# Nanobody design against a PIN family toxin

The target is a PIN family toxin component of a toxin-antitoxin system from Nitrospirota.

Target sequence: MKVVIDCNIFISAGLNRGTCRDLIYELIEHHTVYFSPEIIEEYTVVINRPKFQKVPAFNLILQDLGTVAIIVKPVQLSFKLADPNDETYLATALTAKANVIITGNKKHFPLDEYEGVKILSPREFLDLL

Starting nanobody, numbered sequentially like the target: QVQLVESGGGLVQPGGSLRLSCAASGSILELNQIGWYRQAPGEQRESVASMILFFGISYADSVKGRFTISRDNAKNTVALQMNSLKPEDTAVYYCHAARNREGGYVSYWGQGTQVTVSS

Predicted starting complex, target first:
Amino acid sequence: MKVVIDCNIFISAGLNRGTCRDLIYELIEHHTVYFSPEIIEEYTVVINRPKFQKVPAFNLILQDLGTVAIIVKPVQLSFKLADPNDETYLATALTAKANVIITGNKKHFPLDEYEGVKILSPREFLDLL
Amino acid sequence: QVQLVESGGGLVQPGGSLRLSCAASGSILELNQIGWYRQAPGEQRESVASMILFFGISYADSVKGRFTISRDNAKNTVALQMNSLKPEDTAVYYCHAARNREGGYVSYWGQGTQVTVSS
Repeated sequence: MKVVIDCNIFISAGLNRGTCRDLIYELIEHHTVYFSPEIIEEYTVVINRPKFQKVPAFNLILQDLGTVAIIVKPVQLSFKLADPNDETYLATALTAKANVIITGNKKHFPLDEYEGVKILSPREFLDLL
Repeated sequence: QVQLVESGGGLVQPGGSLRLSCAASGSILELNQIGWYRQAPGEQRESVASMILFFGISYADSVKGRFTISRDNAKNTVALQMNSLKPEDTAVYYCHAARNREGGYVSYWGQGTQVTVSS
């Protein structure tokens, strides 16, 4: 599938062995992951916080994602969401013609689907496979 | 198409420092990878330092602890701070960028800047 990943899923994958780490390596090996420059900047800001600076898994995961990821320059949405950061994920997914946005914050998206892009949790995505 | 222009090379004594800069013609945030290679006369070009998605950093073993890669997103530049320079660091240093696109991976190279470490 063609997917966009919420930053909090990456953070969880870096901090703990668990569902989010298993998900990211499933995506690296068997799917296509899309980013935009704005999403990359969000990842950069978050992982440079002092509490994350000594987490070695972040660099390993970033190397693997960076090898396979495709970066797109998103077009602006014709509508707004409550959180401008969520608009960035949706704009990226629509520009890439992605199948899914994977997020732990589904309630930030009033619809379950936008122009063929489904909004799924990590567990919901893994249960589809 | 991305154009890369290096600067900051020169002649320096052993133990000295230099700072290389690479200016990109477009946003560096659209690149999967950007960094530095070097080539000494008669040698193969080798990776020195790279940024993957601008926060995954890798160094060659021979430069770890001496060289530091950094970026300036507003200026679309990537820098290599080179400290404790040795004669074996003498080479042409190249800026390199790569982008994954649907249909393939594309590399871009600068023209190079000479670094000479000599007593």

All structures and binding effects here are computed predictions, not experimental findings.

## CDR1, CDR2 and the edge of the site

The first design combines Glu30Leu in the nanobody's CDR1 with Ile52Asn in CDR2. Glu30 grazes the target's Pro37, Ile71 and Lys73, while Ile52 rests against its Gln63 and Gly66. The pair is expected to enhance affinity greatly and becomes the incumbent, the best design so far. Leu30 packs against Pro37 and Ile71, Asn52 has no stable partner, and the binder's Phe54 gains contact with target Leu65. Leucine plausibly suits this nonpolar patch better than a charge, though neither mutation is tested alone.

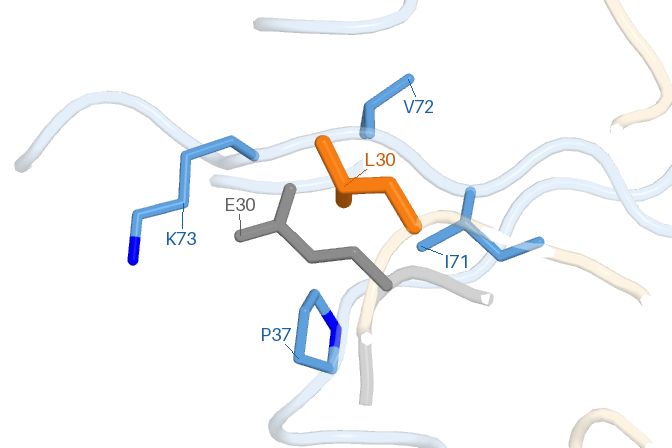
Glu30Leu beside target Pro37, Ile71, Val72 and Lys73, with the old side chain gray, the new one orange and target residues blue. The close-ups each come from a single predicted structure, whose polar contacts are dashed; the text goes by what most predictions agree on, which may be fewer bonds.

Next come Phe54Val and, in CDR3, Glu102Tyr. Phe54 sits in a largely hydrophobic target pocket of Phe35, Ile40, Tyr43, Leu62, Leu65 and Gly66. Glu102 forms a salt bridge with target Lys2 and a hydrogen bond with Tyr34. This design is a far poorer predicted binder, with no reliable docked position. Valine may underfill the pocket, but the change at 102 could also contribute.

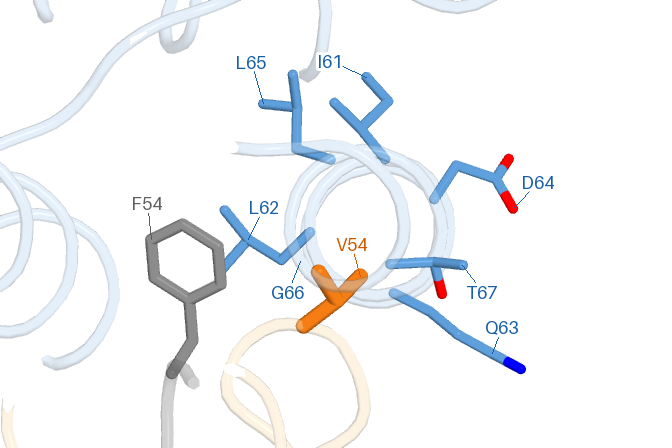
Phe54Val, overlaid on the incumbent's pose, near target Leu62, Leu65 and Gly66.

Leu30His and Leu53Pro replace two leucines, the first lying against target Pro37 and Ile71, the second against Ile40, Gly66 and Ile71. The calculation strongly disfavors the pair. Both new residues keep those partners, and His30 adds target Val72, so the contacts do not explain the loss. One possibility is that polar histidine suits the patch poorly.

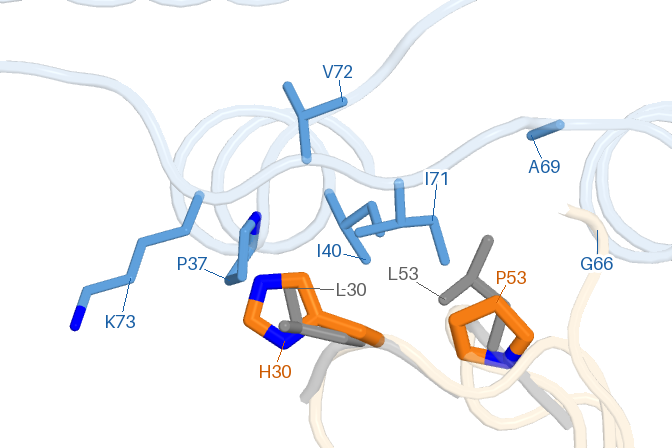
Leu30His and Leu53Pro with target Pro37, Ile40, Gly66, Ile71 and Val72.

## CDR2 along the target helix

Gly56Leu adds a side chain at a CDR2 position with no lasting target contact. The design is predicted to bind more tightly and becomes the incumbent. Leu56 lies against Asn59, Leu62 and Gln63 on a target helix. This mutation comes alone, so the gain is its own, probably from burying more of the helix surface.

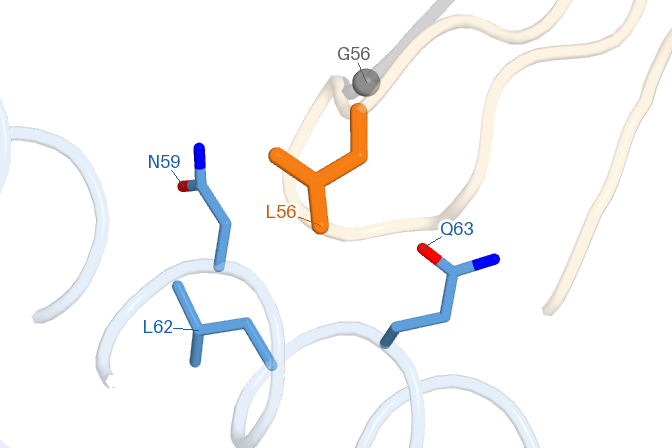
Gly56Leu beside target Asn59, Leu62 and Gln63.

Leu29Val shortens a CDR1 residue that touches target Pro37, and Leu56Thr replaces the leucine on the helix. Together they are expected to reduce affinity, so both leucines stay. Val29 still reaches Pro37, whereas Thr56 loses target Asn59 and only brushes Leu62 and Gln63. The thinner packing at 56 is the likelier cause.

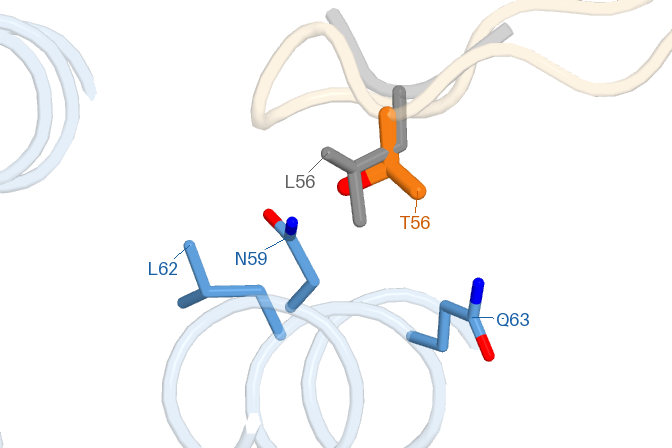
Leu56Thr beside target Asn59, Leu62 and Gln63.

The following design pairs Leu53Tyr with Leu56Ser. Leu53 contacts target Ile40, Gly66 and Ile71, and Leu56 contacts Asn59, Leu62 and Gln63. Predicted binding is much weaker. Tyr53 trades Gly66 for Pro37, and Ser56 scarcely reaches Gln63. A bulky ring may fit badly at 53, and serine probably leaves the helix uncovered.

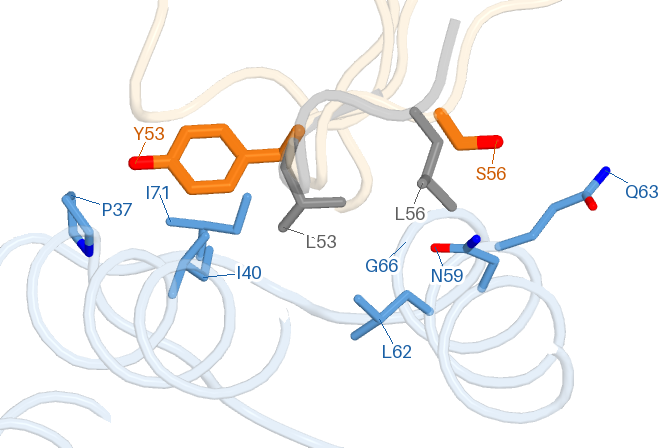
Leu53Tyr and Leu56Ser with target Pro37, Ile40, Leu62, Gln63, Gly66 and Ile71.

## Hydrogen bonds and the surrounding packing

Leu30Phe changes the residue on target Pro37 and Ile71, while Glu102Asp shortens the partner of target Lys2 and Tyr34. Predicted affinity is essentially unchanged, and the incumbent stays. Phe30 extends its packing to target Val72 and Lys73. Asp102 keeps the hydrogen bond to Tyr34 but loses the salt bridge. Either both changes matter little or they cancel.

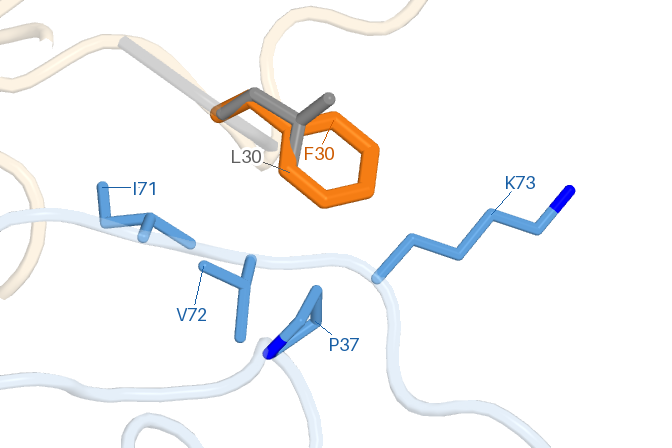
Leu30Phe beside target Pro37, Ile71, Val72 and Lys73.

In the next design, Asn32His accompanies Phe54Tyr. Asn32, in CDR1, hydrogen bonds to the target backbone at Gly66 and Ala69, and Phe54 occupies the hydrophobic pocket. These mutations are predicted to impair binding severely, and no dependable pose emerges. Histidine may not reproduce asparagine's bonding geometry, and tyrosine would bring a hydroxyl into nonpolar surroundings.

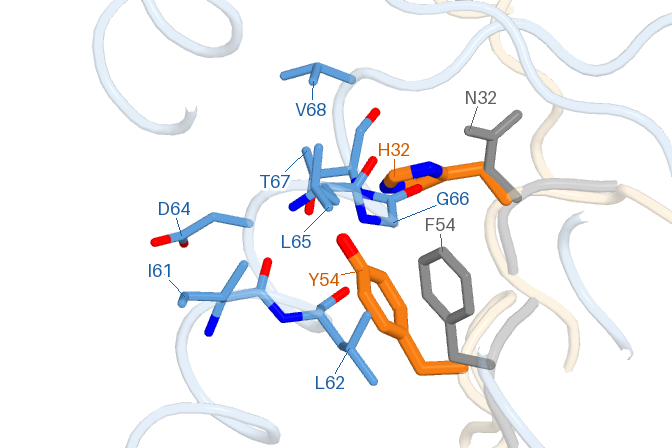
Phe54Tyr and Asn32His, overlaid on the incumbent's pose, near target Leu62, Leu65, Gly66 and Val68.

Asn32Trp and Glu102Ile replace the residues bonded to the target's Gly66 and Ala69 backbone and to its Lys2 and Tyr34, respectively. The result is a much poorer predicted binder. Trp32 finds no consistent partner, and Ile102 packs against target Tyr34 and Val72. The binder's Leu29 and Leu30 lose target Pro37 as its Leu31 gains it, and its Asn100 switches backbone partner from Val68 to Thr67. Losing the polar anchors appears to unsettle both loops.

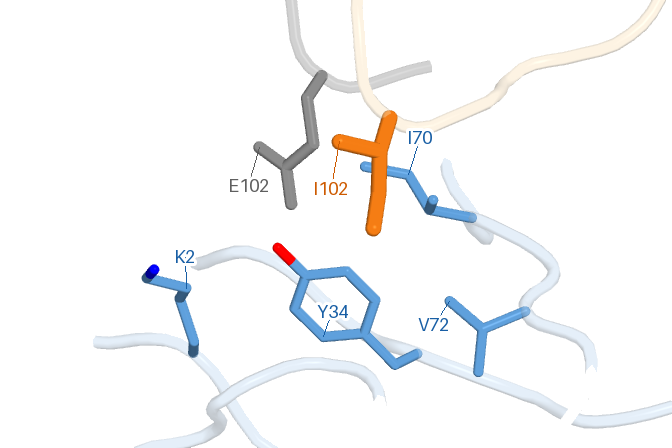
Glu102Ile beside target Lys2, Tyr34, Ile70 and Val72.

## The CDR2 tip and its pocket

Phe54Tyr is now combined with Phe55Tyr. Phe54 fills the pocket, whereas Phe55 only skims target Thr44. The calculation disfavors this design. Tyr54 keeps the same pocket partners and Tyr55 packs against Thr44, so lost contacts are not the explanation. The cost of burying a hydroxyl at 54 is a plausible one.

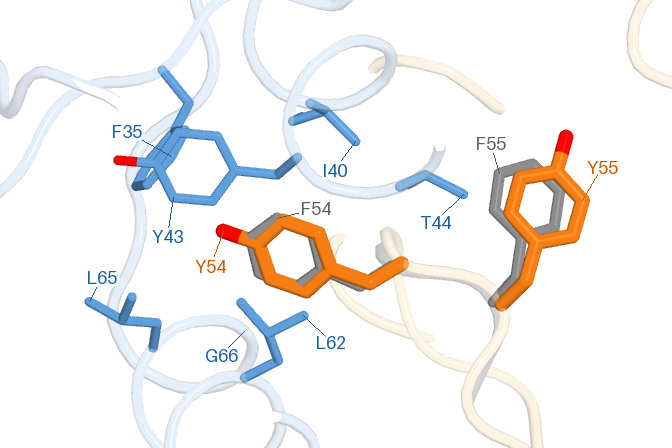
Phe54Tyr and Phe55Tyr with target Phe35, Ile40, Tyr43, Thr44, Leu62 and Leu65.

Another design joins Leu53Pro to Phe55Tyr, changing the leucine on target Ile40, Gly66 and Ile71 and the ring that skims Thr44. It is predicted to improve binding, and both mutations enter the incumbent. The contacts are much as before and offer no explanation, although proline might stiffen the loop in a useful shape. Both mutations appeared earlier in disfavored designs, which casts suspicion on their companions there, His30 and Tyr54.

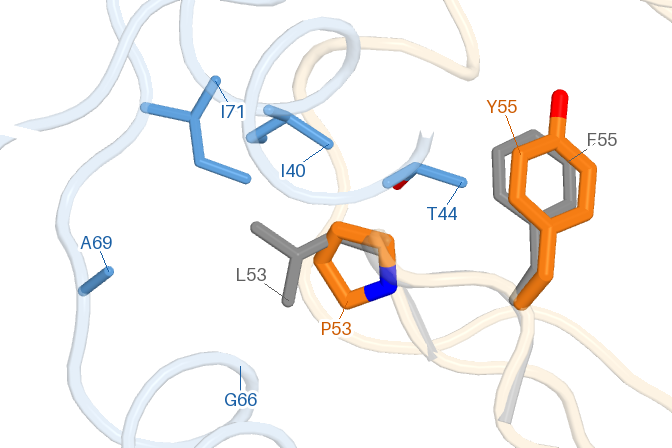
Leu53Pro and Phe55Tyr with target Ile40, Thr44, Gly66 and Ile71.

Phe54Tyr with Leu56Arg alters both the pocket residue and the leucine on target Asn59, Leu62 and Gln63. A large reduction in affinity is expected, and the nanobody cannot be placed with confidence. Both changes put polar groups where nonpolar side chains were packed, and either could be responsible.

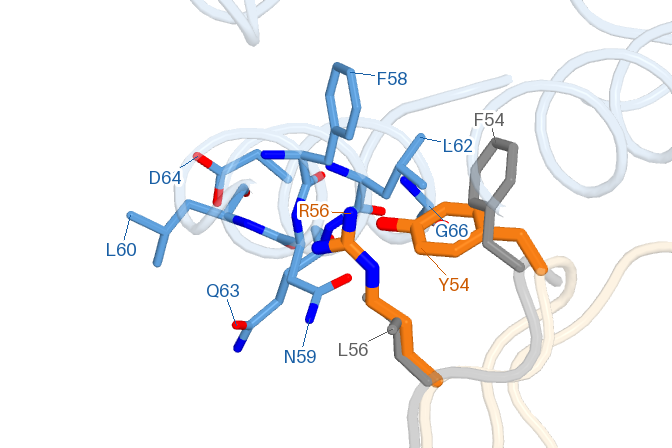
Phe54Tyr and Leu56Arg, overlaid on the incumbent's pose, near target Asn59, Leu62, Gln63 and Gly66.

## CDR2 together with CDR3

Pro53Ala trims the residue against target Ile40, Gly66 and Ile71, and Tyr105Thr replaces a CDR3 ring that lightly touches target Thr67. The calculation shows no real preference, so the incumbent is kept. Ala53 only grazes Ile40 and Ile71, and Thr105 has no regular contact. The binder's Arg99 loses its hydrogen bond to the Ile71 backbone, but Asn100 gains bonds to the Thr67 and Ala69 backbone, and Tyr55 settles on Thr44. These gains may offset the losses.

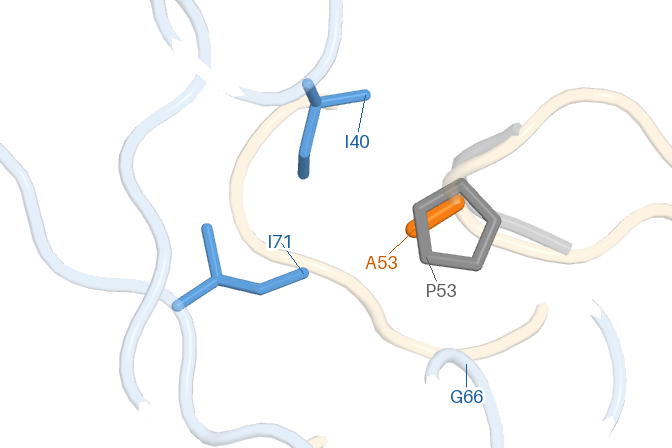
Pro53Ala beside target Ile40, Gly66 and Ile71.

Ser58Asn changes a CDR2 residue with no persistent contact, and Glu102Asp again shortens the side chain that meets target Lys2 and Tyr34. This design is predicted to bind about as tightly as the incumbent and is not adopted. Asn58 brushes target Gln63, while Asp102 retains only the hydrogen bond to Tyr34. The salt bridge has now gone twice without evident cost, suggesting it is dispensable.

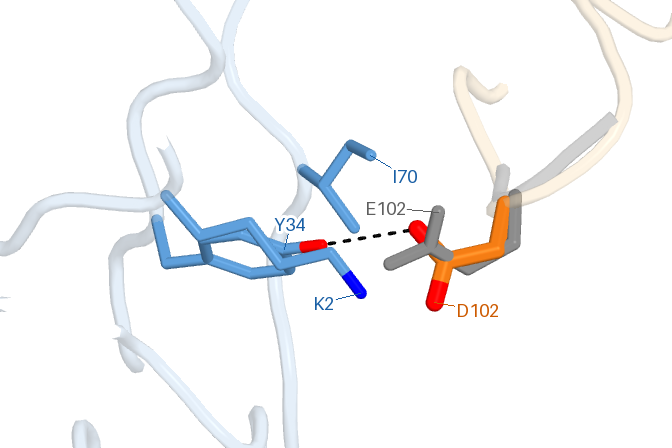
Glu102Asp beside target Lys2, Tyr34 and Ile70.

Phe54Arg and Tyr105Ile replace the pocket phenylalanine and the tyrosine near target Thr67. The design is predicted to bind far more weakly and yields no trustworthy pose. Since Tyr105 was replaced earlier with little net effect, a charge in the hydrophobic pocket is the likelier cause.

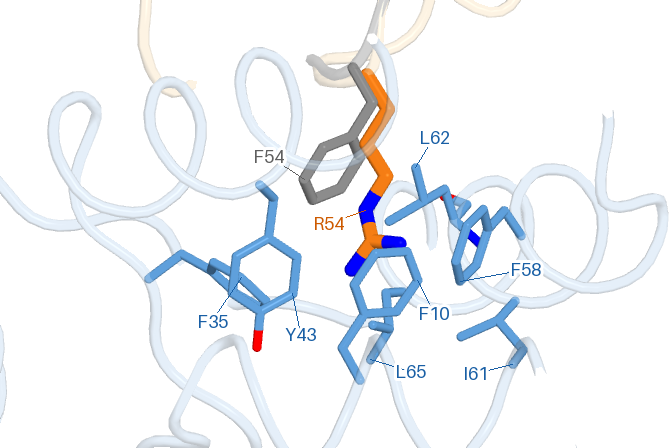
Phe54Arg, overlaid on the incumbent's pose, near target Phe35, Tyr43, Leu62 and Leu65.

## The whole interface

The best design carries Glu30Leu, Ile52Asn, Leu53Pro, Phe55Tyr and Gly56Leu. It is a far better predicted binder than the starting nanobody, and its interface is modelled with confidence.

Final sequence: QVQLVESGGGLVQPGGSLRLSCAASGSILLLNQIGWYRQAPGEQRESVASMNPFYLISYADSVKGRFTISRDNAKNTVALQMNSLKPEDTAVYYCHAARNREGGYVSYWGQGTQVTVSS

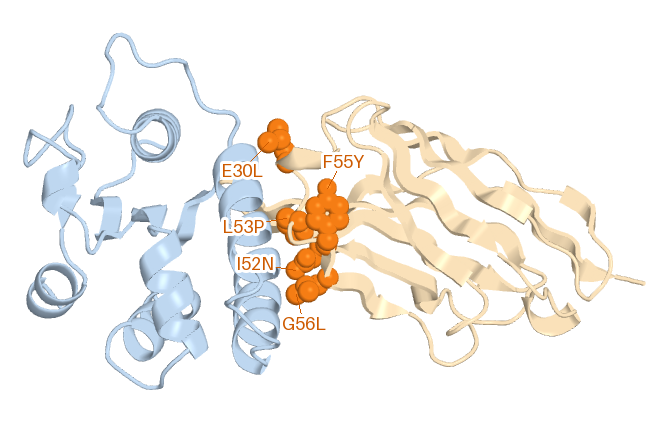
The final complex, with the target pale blue, the binder pale orange and side chains that differ from the start as orange spheres.

The predictions favor a hydrophobic core centered on the binder's Phe54, in the target pocket of Phe35, Ile40, Tyr43, Leu62, Leu65 and Gly66. Every design with valine, tyrosine or arginine there is disfavored, although each carries a second mutation. Around this core, they favor leucine at 56 on the target helix, a nonpolar residue at 30 against target Pro37 and Ile71, and a compact one such as proline at 53, alongside Tyr55.

Polar contacts in the favored model mostly address the target backbone: Asn32 bonds to Gly66 and Ala69, Asn52 to Leu62, Arg99 to Ile71 and Asn100 to Val68. At binder position 102, either glutamate or aspartate can bond to target Tyr34. The predictions argue against bulky rings at 32, small or polar residues at 56 and, above all, giving up the phenylalanine at 54.